Designing a minibinder against a flavin-containing monooxygenase

The target is a flavin-containing monooxygenase from Eumetazoa, possibly a single domain of it.

Target sequence: MPQKKRVCIIGAGPSGMSTMYHFDKLKKQGTEIPDVVCYEKQSDCGGLWNYSWRTGTDEFGEVVHNSMYRNLWSNGPKEALEFPDYTFDEHFGKPIASFPPREVLFDYLKGRWAKADVRSWINLNHKVHDVQYNAASDNFTVQVKDLVNDRYLSAQTFDYVIVATGHFSMPHLPDFPGLNKFPGRVMHAHSFRDAREFKDKRLLLIGASYSAEDISLQLAKYGAGNIICTYRTRPMGFKWPDNISERPLLVKVDGNTVHFKDGSTAEVDAIISCTGYLYSYPFLKDASLQLKTGNVLFPDGLYKNTLWIKGGNKKLMYLAAQDQCYTYTLFDIQAKWCVKYIMGEITLPSQAAMEEDVKKWVCSGSLMSLTVELFCSSF

Starting binder sequence: PIMVLKSEDNLILIAEKDGKIYVLFVKKDKDGNIKVLAPFINKKLVTEEELGETFKEFIEIAEKV

Predicted complex (target, then binder):
């Protein structure tokens, strides 16, 4: 008998759980599956989706992750959010709201997971520290830290690695002169929980993103004072309520006074950075394995938006790396594709053909974006 | 180009046009009947009418796959 293959899944959020769900489904049908091992640094499989009042760092000094749940598309009807093989009606047995609240979505997610016998595959409170590809043996060496016992485990080898951590793991915090000495609250949008905390406060929001739009409107609704959004290149340009305005680039912070590129100033009590996320794969130190493209529909190097083709000999996969369609439906489709590929049910084209296919999608998105800017500039 | 993701009777159709991202979620039953679940432009729920010509293109592809 050939040696049984081993699969490492990094993260037990919706993408990681869907991957294990589909492996378990094959196992229950009598198919021999690889040894599947999942590492999750949180203390609960649903921790990324189980809201808590915690922000910053957890009891182990690790950054608190809840960005995938925060980015879930909950502004569409429930039928667009469903797993393909497990409906809301099946889970609840009764009608639910067309736009379910987050706790309903979490309960539903837990119900799907409960149908799979995968808990023994999941190592909670275990942080993947390092992943190295070994070209000679055509496998990966994975080093894990046991956070409960504060120790590194013996390195393990795996034939496949699936990155299911999402790409919104690390808030992007800007570095502006004087910001570190600002006497009021400074936070990233990732940590924003409740607009009522800022009643009567004067706010600076750094950025011109969907987060800046959403947070500024919530702040205005719940009684904040003046709200200023600072933009780098161009304003959002909306017709704002009277207490929301836009200013050009922030240049420095001097006490409670913020200074803008146009020479104007303002007094603020709190600063919220709406500057997005850095793609955070600190366990992938080898540049040939690192996904570098962020905030795009077609990340460079990913065949079918999942299979990394620039290193790791087609045995490294990223789930939910695209910047759209954060629904259970998409997570499940991508996970199922990865399972089918690992099980030998998908025949890949040549490396050259995959590179050309990826280039087609990447260039289409980049060229469309560049072309639109060039056309606008010409007028 | 249009990206199609399919599992069971669920399809997601995605296209980027003129700096906008168009997404359509549909179900296609065994008889080929298409039920539109949700249209989106730039992460915001819209109507089929707001998708315009892209909606027709999405439906044509959904019928073929």
């Amino acid at each position: 008998m050939p040696q049984k293959k081993r699969v490492c899944i990094i993260g037990a959020g919706p993408s990681g759980m869907s991957t294990m769900y589909h492996f378990d489904k094959l196992k229950k049908q009598g198919t021999e599956i690889p040894d599947v091992v999942c590492y999750e640094k949180q203390s609960d499989c649903g921790g990324l989706w189980n809201y808590s009042w915690r922000t910053g760092t957890d009891e182990f000094g690790e950054v608190v992750h809840n960005s995938m749940y925060r980015n879930l598309w909950s502004n569409g009807p429930k039928e667009a959010l469903e797993f393909p093989d497990y409906t809301f009606d099946e889970h609840f047995g009764k009608p639910i709201a067309s736009f379910p609240p987050r706790e309903v979505l979490f309960d539903y997610l837990k119900g799907r997971w409960a149908k799979a016998d995968v808990r023994s595959w999941i190592n909670l409170n275990h942080k993947v520290h390092d992943v190295q590809y070994n070209a000679a043996s055509d496998n990966f060496t994975v080093q894990v830290k046991d956070l409960v016992n504060d120790r590194y485990l013996s390195a393990q080898t795996f034939d496949y690695v699936i990155v299911a951590t999402g790409h919104f793991s690390m808030p992007h915090l800007p570095d502006f002169p004087g910001l570190n000495k600002f006497p009021g609250r400074v936070m990233h949008a990732h940590s924003f929980r409740d607009a009522r905390e800022f009643k009567d406060k004067r706010l600076l929001l750094i950025g011109a993103s969907y987060s800046a739009e959403d947070i500024s409107l919530q702040l205005a609704k719940y009684g904040a004072g003046n709200i200023i959004c600072t933009y780098r290149t161009r304003p959002m340009g909306f017709k704002w309520p009277d207490n929301i305005s836009e200013r050009p680039l922030l240049v420095k912070v001097d006490g409670n006074t913020v200074h803008f590129k146009d020479g104007s100033t303002a007094e603020v009590d709190a600063i919220i950075s709406c500057t997005g996320y850095l793609y955070s794969y600190p366990f992938l130190k080898d540049a040939s394995l690192q996904l570098k493209t962020g905030n795009v529909l077609f990340p460079d190097g990913l065949y079918k938006n999942t299979l990394w083709i620039k290193g790791g000999n087609k045995k490294l996969m990223y789930l939910a790396a695209q910047d759209q369609c954060y629904t259970y439906t998409l997570f499940d489709i991508q996970a199922k594709w990865c399972v089918k590929y690992i099980m030998g049910e998908i025949t890949l084209p040549s490396q050259a053909a995959m590179e050309e296919d990826v280039k087609k999608w990447v260039c289409s998105g980049s060229l469309m974006s560049l072309t639109v800017e060039l056309f606008c500039s010409s007028f | 180009p249009i990206m199609v993701l399919k599992s069971e009777d669920n399809l997601i159709l995605i296209a980027e046009k003129d700096g906008k991202i168009y997404v359509l979620f549909v179900k296609k039953d065994k008889d080929g009947n298409i039920k539109v679940l949700a249209p989106f432009i730039n992460k915001k729920l819209v109507t089929e009418e707001e998708l315009g010509e892209t909606f027709k293109e999405f439906i044509e592809i959904a019928e073929k796959v």

Nothing here has been measured: every structure and every effect on binding is a model's prediction.

1. Gain, loss or no change from I2E + M3V + E16R? A large predicted loss. In the starting binder, Ile2 grazes target Trp361, Met3 rests against target Phe298 and Trp361, and Glu16 meets target Met368. The variant cannot be placed reliably on the target, so there are no new contacts to read. Shortening Met3 or altering the charges may be responsible. The starting sequence remains the working design.

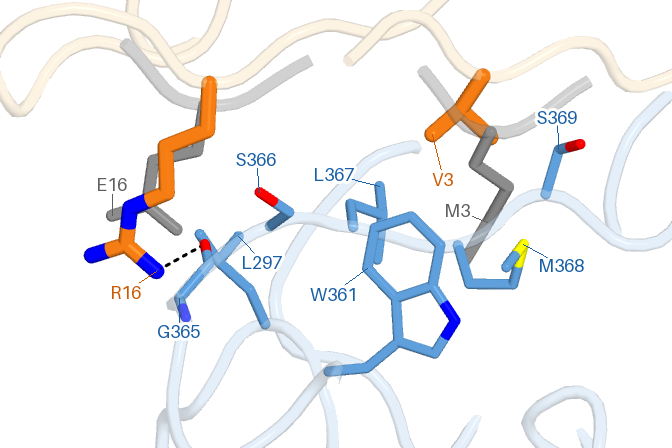
E16R and M3V near target Leu297, Trp361 and Met368, with old side chains gray, new ones orange and target residues blue. The close-ups each come from a single predicted structure, whose polar contacts are dashed; the description keeps to bonds found in a majority of the models.

2. In which direction does S7D + I14P + K43G push binding? Upward, in the prediction. On the binder's first strand, Ser7 touches target Pro84 and Ile333. Asp7 keeps Ile333, reaches target Cys376 and forms a salt bridge with target Lys336, despite the like charge of target Asp332 nearby. Binder Pro14 keeps the contacts Ile14 has with target Leu297 and Cys325. Binder Gly43 retains a backbone hydrogen bond to target Asn75 but gives up the lysine's packing and its salt bridge to target Asp323. Binder Glu8 and Lys27 also lose salt bridges, so the contacts do not fully explain the gain. All three substitutions enter the working design.

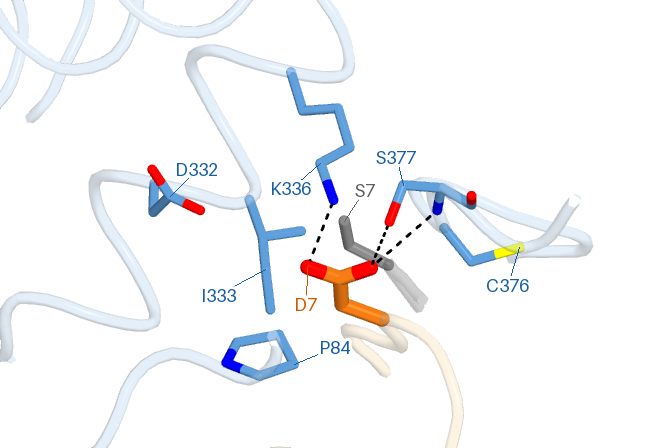
S7D beside target Asp332, Ile333, Lys336 and Cys376.

3. Would M3Y + N42D + I61A strengthen how the binder grips the target? No, the modelled grip is much weaker. Binder Tyr3 keeps the methionine's contacts with target Phe298, Asn305 and Trp361 and adds others, including a hydrogen bond to the backbone of target Lys304. Binder position 42 only brushes the target before and after, and position 61 has no lasting contact. Alanine there might loosen the packing of the binder's own helix, but the interface does not explain the loss.

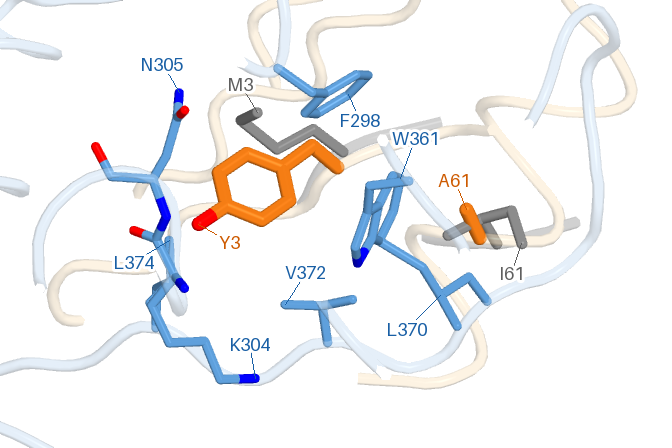
M3Y and I61A, with target Phe298, Lys304, Trp361 and Val372.

4. Would ordering M3Y + F40Y + N42D give me a better binder than I have now? No, it is predicted to be worse. Binder Tyr3 again hydrogen-bonds to the backbone of target Lys304. On the binder's fourth strand, Phe40 lies against target Trp73 and Gly76, whereas Tyr40 keeps only Trp73, and binder Pro14 loses target Cys325. That thinner packing may matter, although M3Y and N42D, shared with round 3, are also suspects.

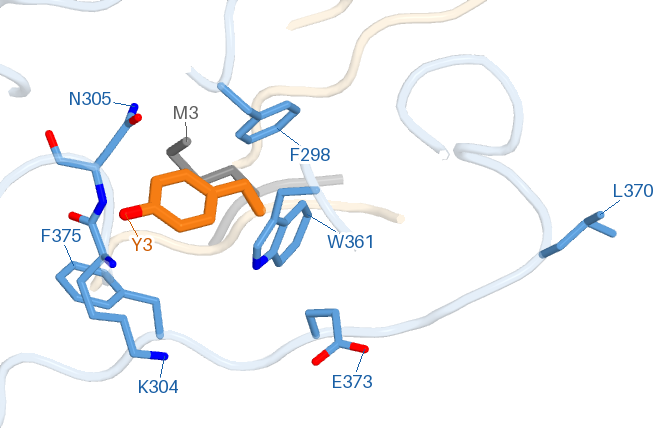
M3Y among target Phe298, Lys304, Asn305 and Trp361.

5. True or false: P1N + I2Y + K6F would cost the binder some of its binding to the target. True, and the predicted cost is large. Binder Pro1 sits against target Trp361, Ser364 and Gly365, binder Ile2 makes only glancing contacts, and the backbone of binder Lys6 pairs with that of target Cys376. No trustworthy complex emerges for the variant. Disturbing both ends of the binder's first strand is a possible cause.

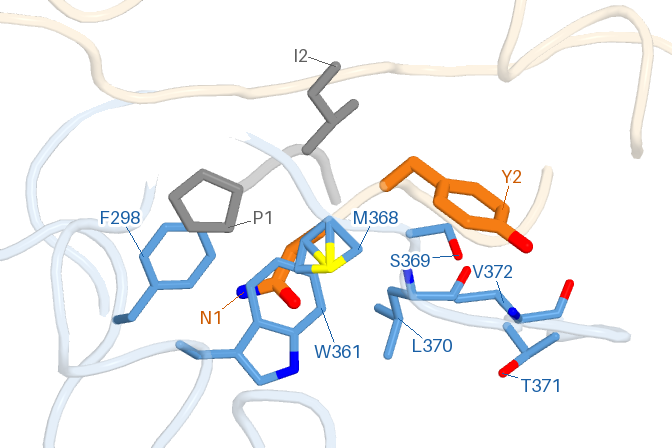
P1N and I2Y overlaid on the earlier pose, near target Trp361, Met368 and Leu370.

6. Gain, loss or no change from P14I + N42D + G43K? A heavy computed loss, with no dependable binding position. Binder Pro14 contacts target Leu297 and Cys325, Asn42 skims target Trp73 and Tyr210, and Gly43 hydrogen-bonds to target Asn75. Ile14 and Lys43 both fit in the starting binder, so any trouble they cause probably depends on their company, here Asp7 and Asp42.

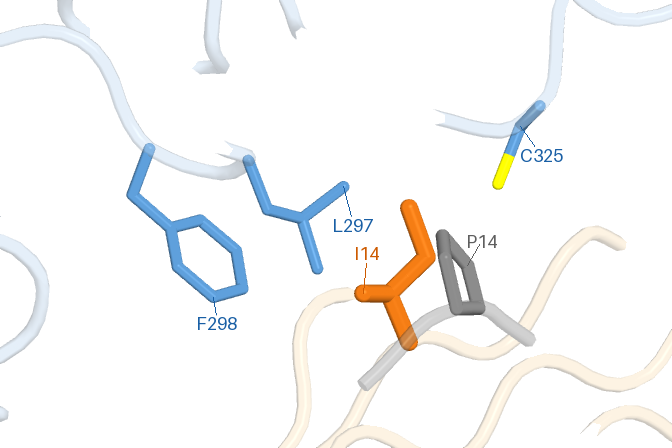
P14I beside target Leu297, Phe298 and Cys325.

7. In which direction does L5V + N10V + L45F push binding? Sharply downward, the model predicts. Binder Leu5 nestles against target Leu330 and Ile333, Leu45 against target Pro77 and Phe99, and Asn10 hardly reaches the target. The variant's placement is too uncertain to inspect. Valine may be too short for the first hydrophobic patch, or phenylalanine the wrong shape for the second.

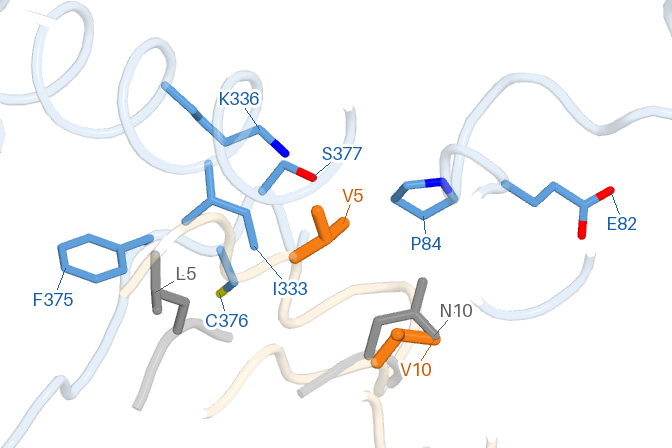
L5V and N10V overlaid on the earlier pose, near target Glu82, Pro84 and Ile333.

8. Would P1M + P14I + L45Q strengthen the binder's grip? No, it is expected to weaken it greatly, and no convincing complex forms. The binder loses two rigid prolines, one by target Trp361 and one by target Leu297, while a polar glutamine replaces the leucine facing target Phe99. Either altered backbone shape or poorer hydrophobic packing could account for this.

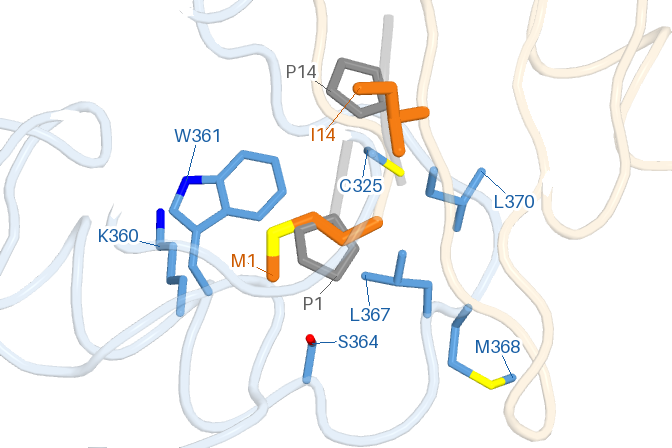
P1M and P14I, with target Cys325, Trp361 and Ser364.

9. Would ordering P1F + I2N + M3N give me a better binder? No, a far worse one by prediction, with no clear position on the target. All three original binder residues lie by target Trp361, and Met3 also meets target Phe298. Small, polar asparagines are plausibly poor partners for those rings, though the loss of binder Pro1 is again a competing explanation.

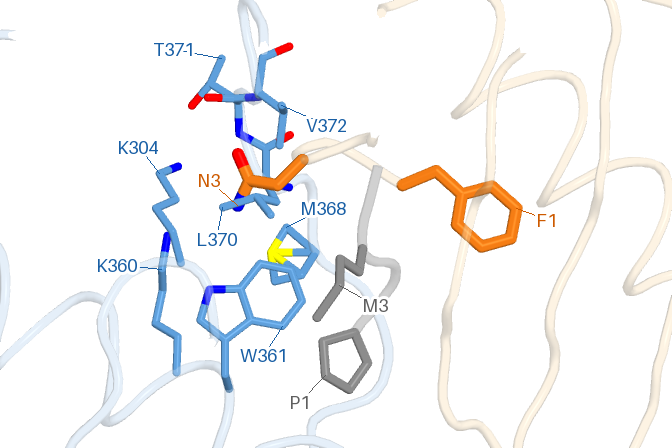
M3N and P1F overlaid on the earlier pose, near target Lys304, Trp361 and Leu370.

10. True or false: N10F + N42I + L45E would cost the binder some binding. True, predicted binding falls steeply, and the variant has no reliable fit. Binder Asn10 and Asn42 are at the fringe of the interface, where greasy replacements may have little to bury against. Glutamate at binder position 45 would bring a charge to nonpolar target Pro77 and Phe99, a likely mismatch.

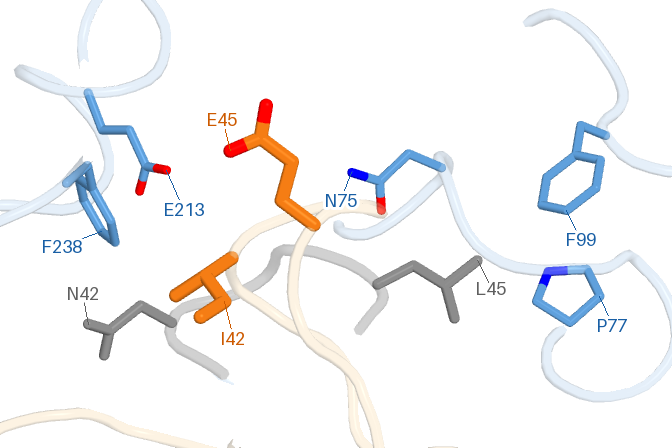
L45E and N42I overlaid on the earlier pose, near target Pro77, Phe99 and Glu213.

11. Gain, loss or no change from D7E + P14Y + L45R? A large modelled loss, leaving the new contacts unknown. Lengthening binder Asp7 could upset its position between attractive target Lys336 and repulsive target Asp332. Tyrosine could crowd target Leu297 and Cys325, and arginine again removes the leucine facing target Phe99. This round cannot separate those possibilities.

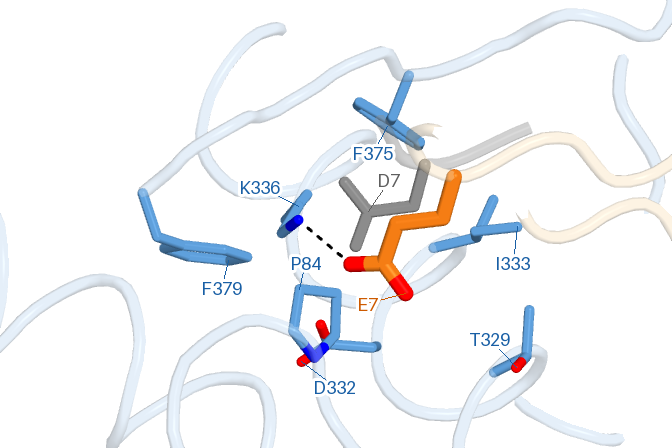
D7E beside target Asp332, Ile333 and Lys336.

12. In which direction does I2Y + A15S + I21Y push binding? Upward, according to the model. Where binder Ile2 only grazes the surface, Tyr2 lies against target Met368 and Thr371 and pairs its backbone with target Leu370 and Val372. Binder Val4 and Glu8 gain contacts along the same target segment, suggesting a better strand-to-strand pairing. Binder Tyr21 keeps the isoleucine's contacts with target Leu297 and Gln324, adds target Trp73 and Cys325, and hydrogen-bonds to target Asp323 and the backbone of target Asn295. A ring with a polar tip seems to suit this mixed surface. Binder Ser15, like Ala15, scarcely meets target Leu297. No substitution can take sole credit, and I2Y also appears in the losing round 5. All three join the working design.

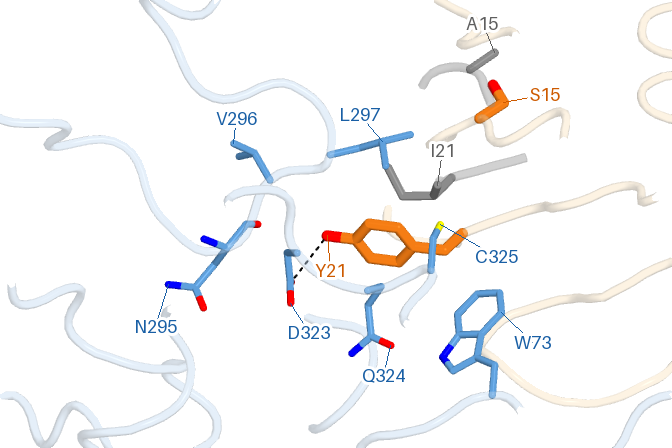
I21Y and A15S, with target Trp73, Asn295, Leu297 and Asp323.

13. Would M3Y + L5Y + N10R tighten the binder's hold? No, the predicted hold is far weaker. Binder Tyr3 hydrogen-bonds to the target backbone at Lys304 and Asn305 but lacks the methionine's contact with target Leu297. Binder Tyr5 gains a hydrogen bond to target Asn305 and loses target Leu374, while binder Arg10 forms a salt bridge with target Glu82. The binder shifts, and its Tyr2 and Val4 lose target Met368 and Thr371, respectively. The larger rings may be pushing the first strand out of place.

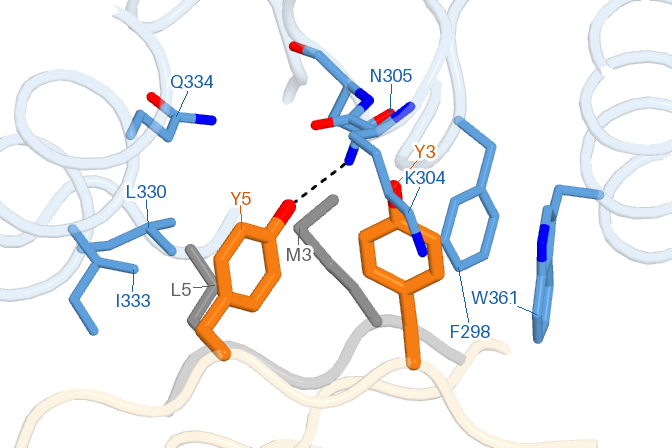
M3Y and L5Y among target Phe298, Lys304, Asn305 and Leu330.

14. Would ordering E16L + K20L + G43K give me a better binder than I have now? No, the prediction is a much worse one. Binder Leu16 trades the glutamate's hydrogen bond to the backbone of target Leu297 for packing around target Phe298 and Trp361. Binder Leu20 loses the lysine's contact with target Phe238, and binder Lys43 gains a salt bridge to target Asp323 but drops the bond to target Asn75. The binder moves, breaking the backbone pairing of its Tyr2 with target Leu370. The new contacts apparently do not repay these losses.

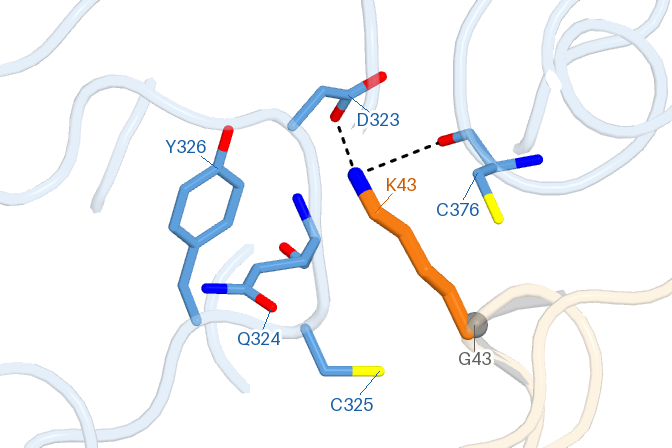
G43K near target Asp323, Gln324 and Cys325, with the old binder overlaid on the new pose.

15. True or false: Y2I + Y21A + N42D would cost the binder some of its binding. True, the computed loss is large. Binder Ile2 lacks the backbone bonds seen with Tyr2. Binder Ala21 still touches target Leu297 and Gln324 but has neither the tyrosine's reach nor its hydrogen bonds. Binder Asp42 loses the asparagine's contact with target Tyr210, and the whole binder shifts. This fits a role for both tyrosines, although N42D clouds the comparison.

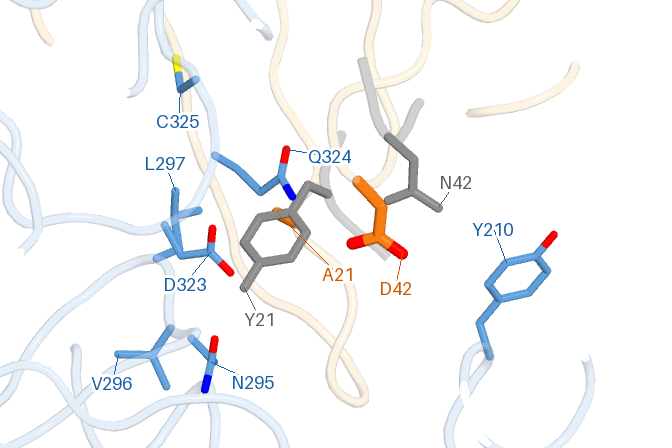
Y21A and N42D, with target Tyr210, Leu297, Asp323 and Gln324.

16. Gain, loss or no change from Y2I + N10R + E16M? A predicted loss. Binder Arg10 turns a faint contact with target Glu82 into a salt bridge, and binder Met16 spreads onto target Phe298, Trp361 and Met368. However, the hydrogen bond from binder Glu16 to target Leu297 disappears, as does the backbone pairing at binder position 2, and the binder settles differently. As in round 15, Tyr2 may be helping to hold the first strand in place.

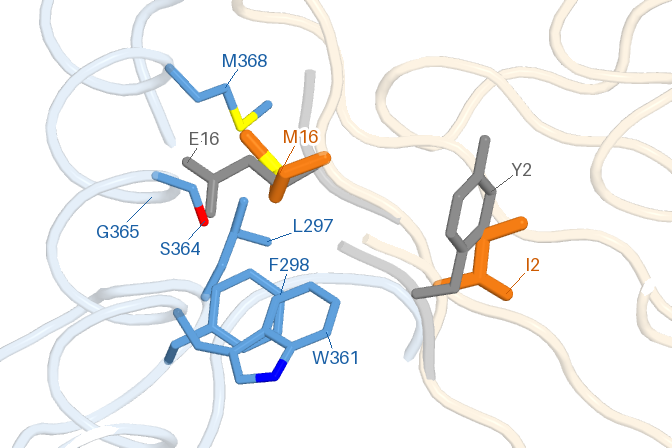
E16M and Y2I near target Leu297, Phe298, Trp361 and Met368, with the old binder overlaid on the new pose.

The best design overall comes from round 12 and carries S7D + I14P + K43G together with I2Y + A15S + I21Y. It is predicted to bind far better than the start, and its interface is modelled with confidence.

Final binder sequence: PYMVLKDEDNLILPSEKDGKYYVLFVKKDKDGNIKVLAPFINGKLVTEEELGETFKEFIEIAEKV

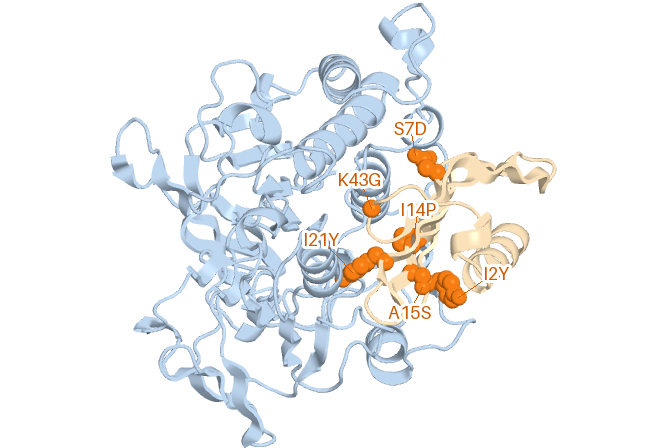
The final complex, with the target pale blue, the binder pale orange and side chains that differ from the start as orange spheres.

What does this target want from a binder? The predictions favor a first strand that pairs its backbone with the target from Leu370 to Cys376, through binder Tyr2, Val4, Lys6 and the adjoining Glu8. They favor moderately sized nonpolar side chains nearby: binder Pro1 and Met3 against target Phe298, and binder Leu5 and Ile12 against target Leu330 and Ile333. Binder Val23 and Phe40 cover target Trp73, and binder Leu45 covers target Phe99.

The favored polar contacts include a short acid at binder position 7 for target Lys336, glutamate at 16 for the backbone of target Leu297, and tyrosine at 21 to pack and hydrogen-bond around target Asp323. Binder Pro14 and Gly43 belong to a favored combination, though their separate effects are unknown.

Because substitutions always come in groups, the warnings are tentative. Every round that replaces binder Pro1, Met3, Asn10, Glu16 or Leu45, or introduces Asp42, is predicted to fare worse. The predictions also discourage adding bulk or a salt bridge when the binder then shifts and loses contacts along its first strand.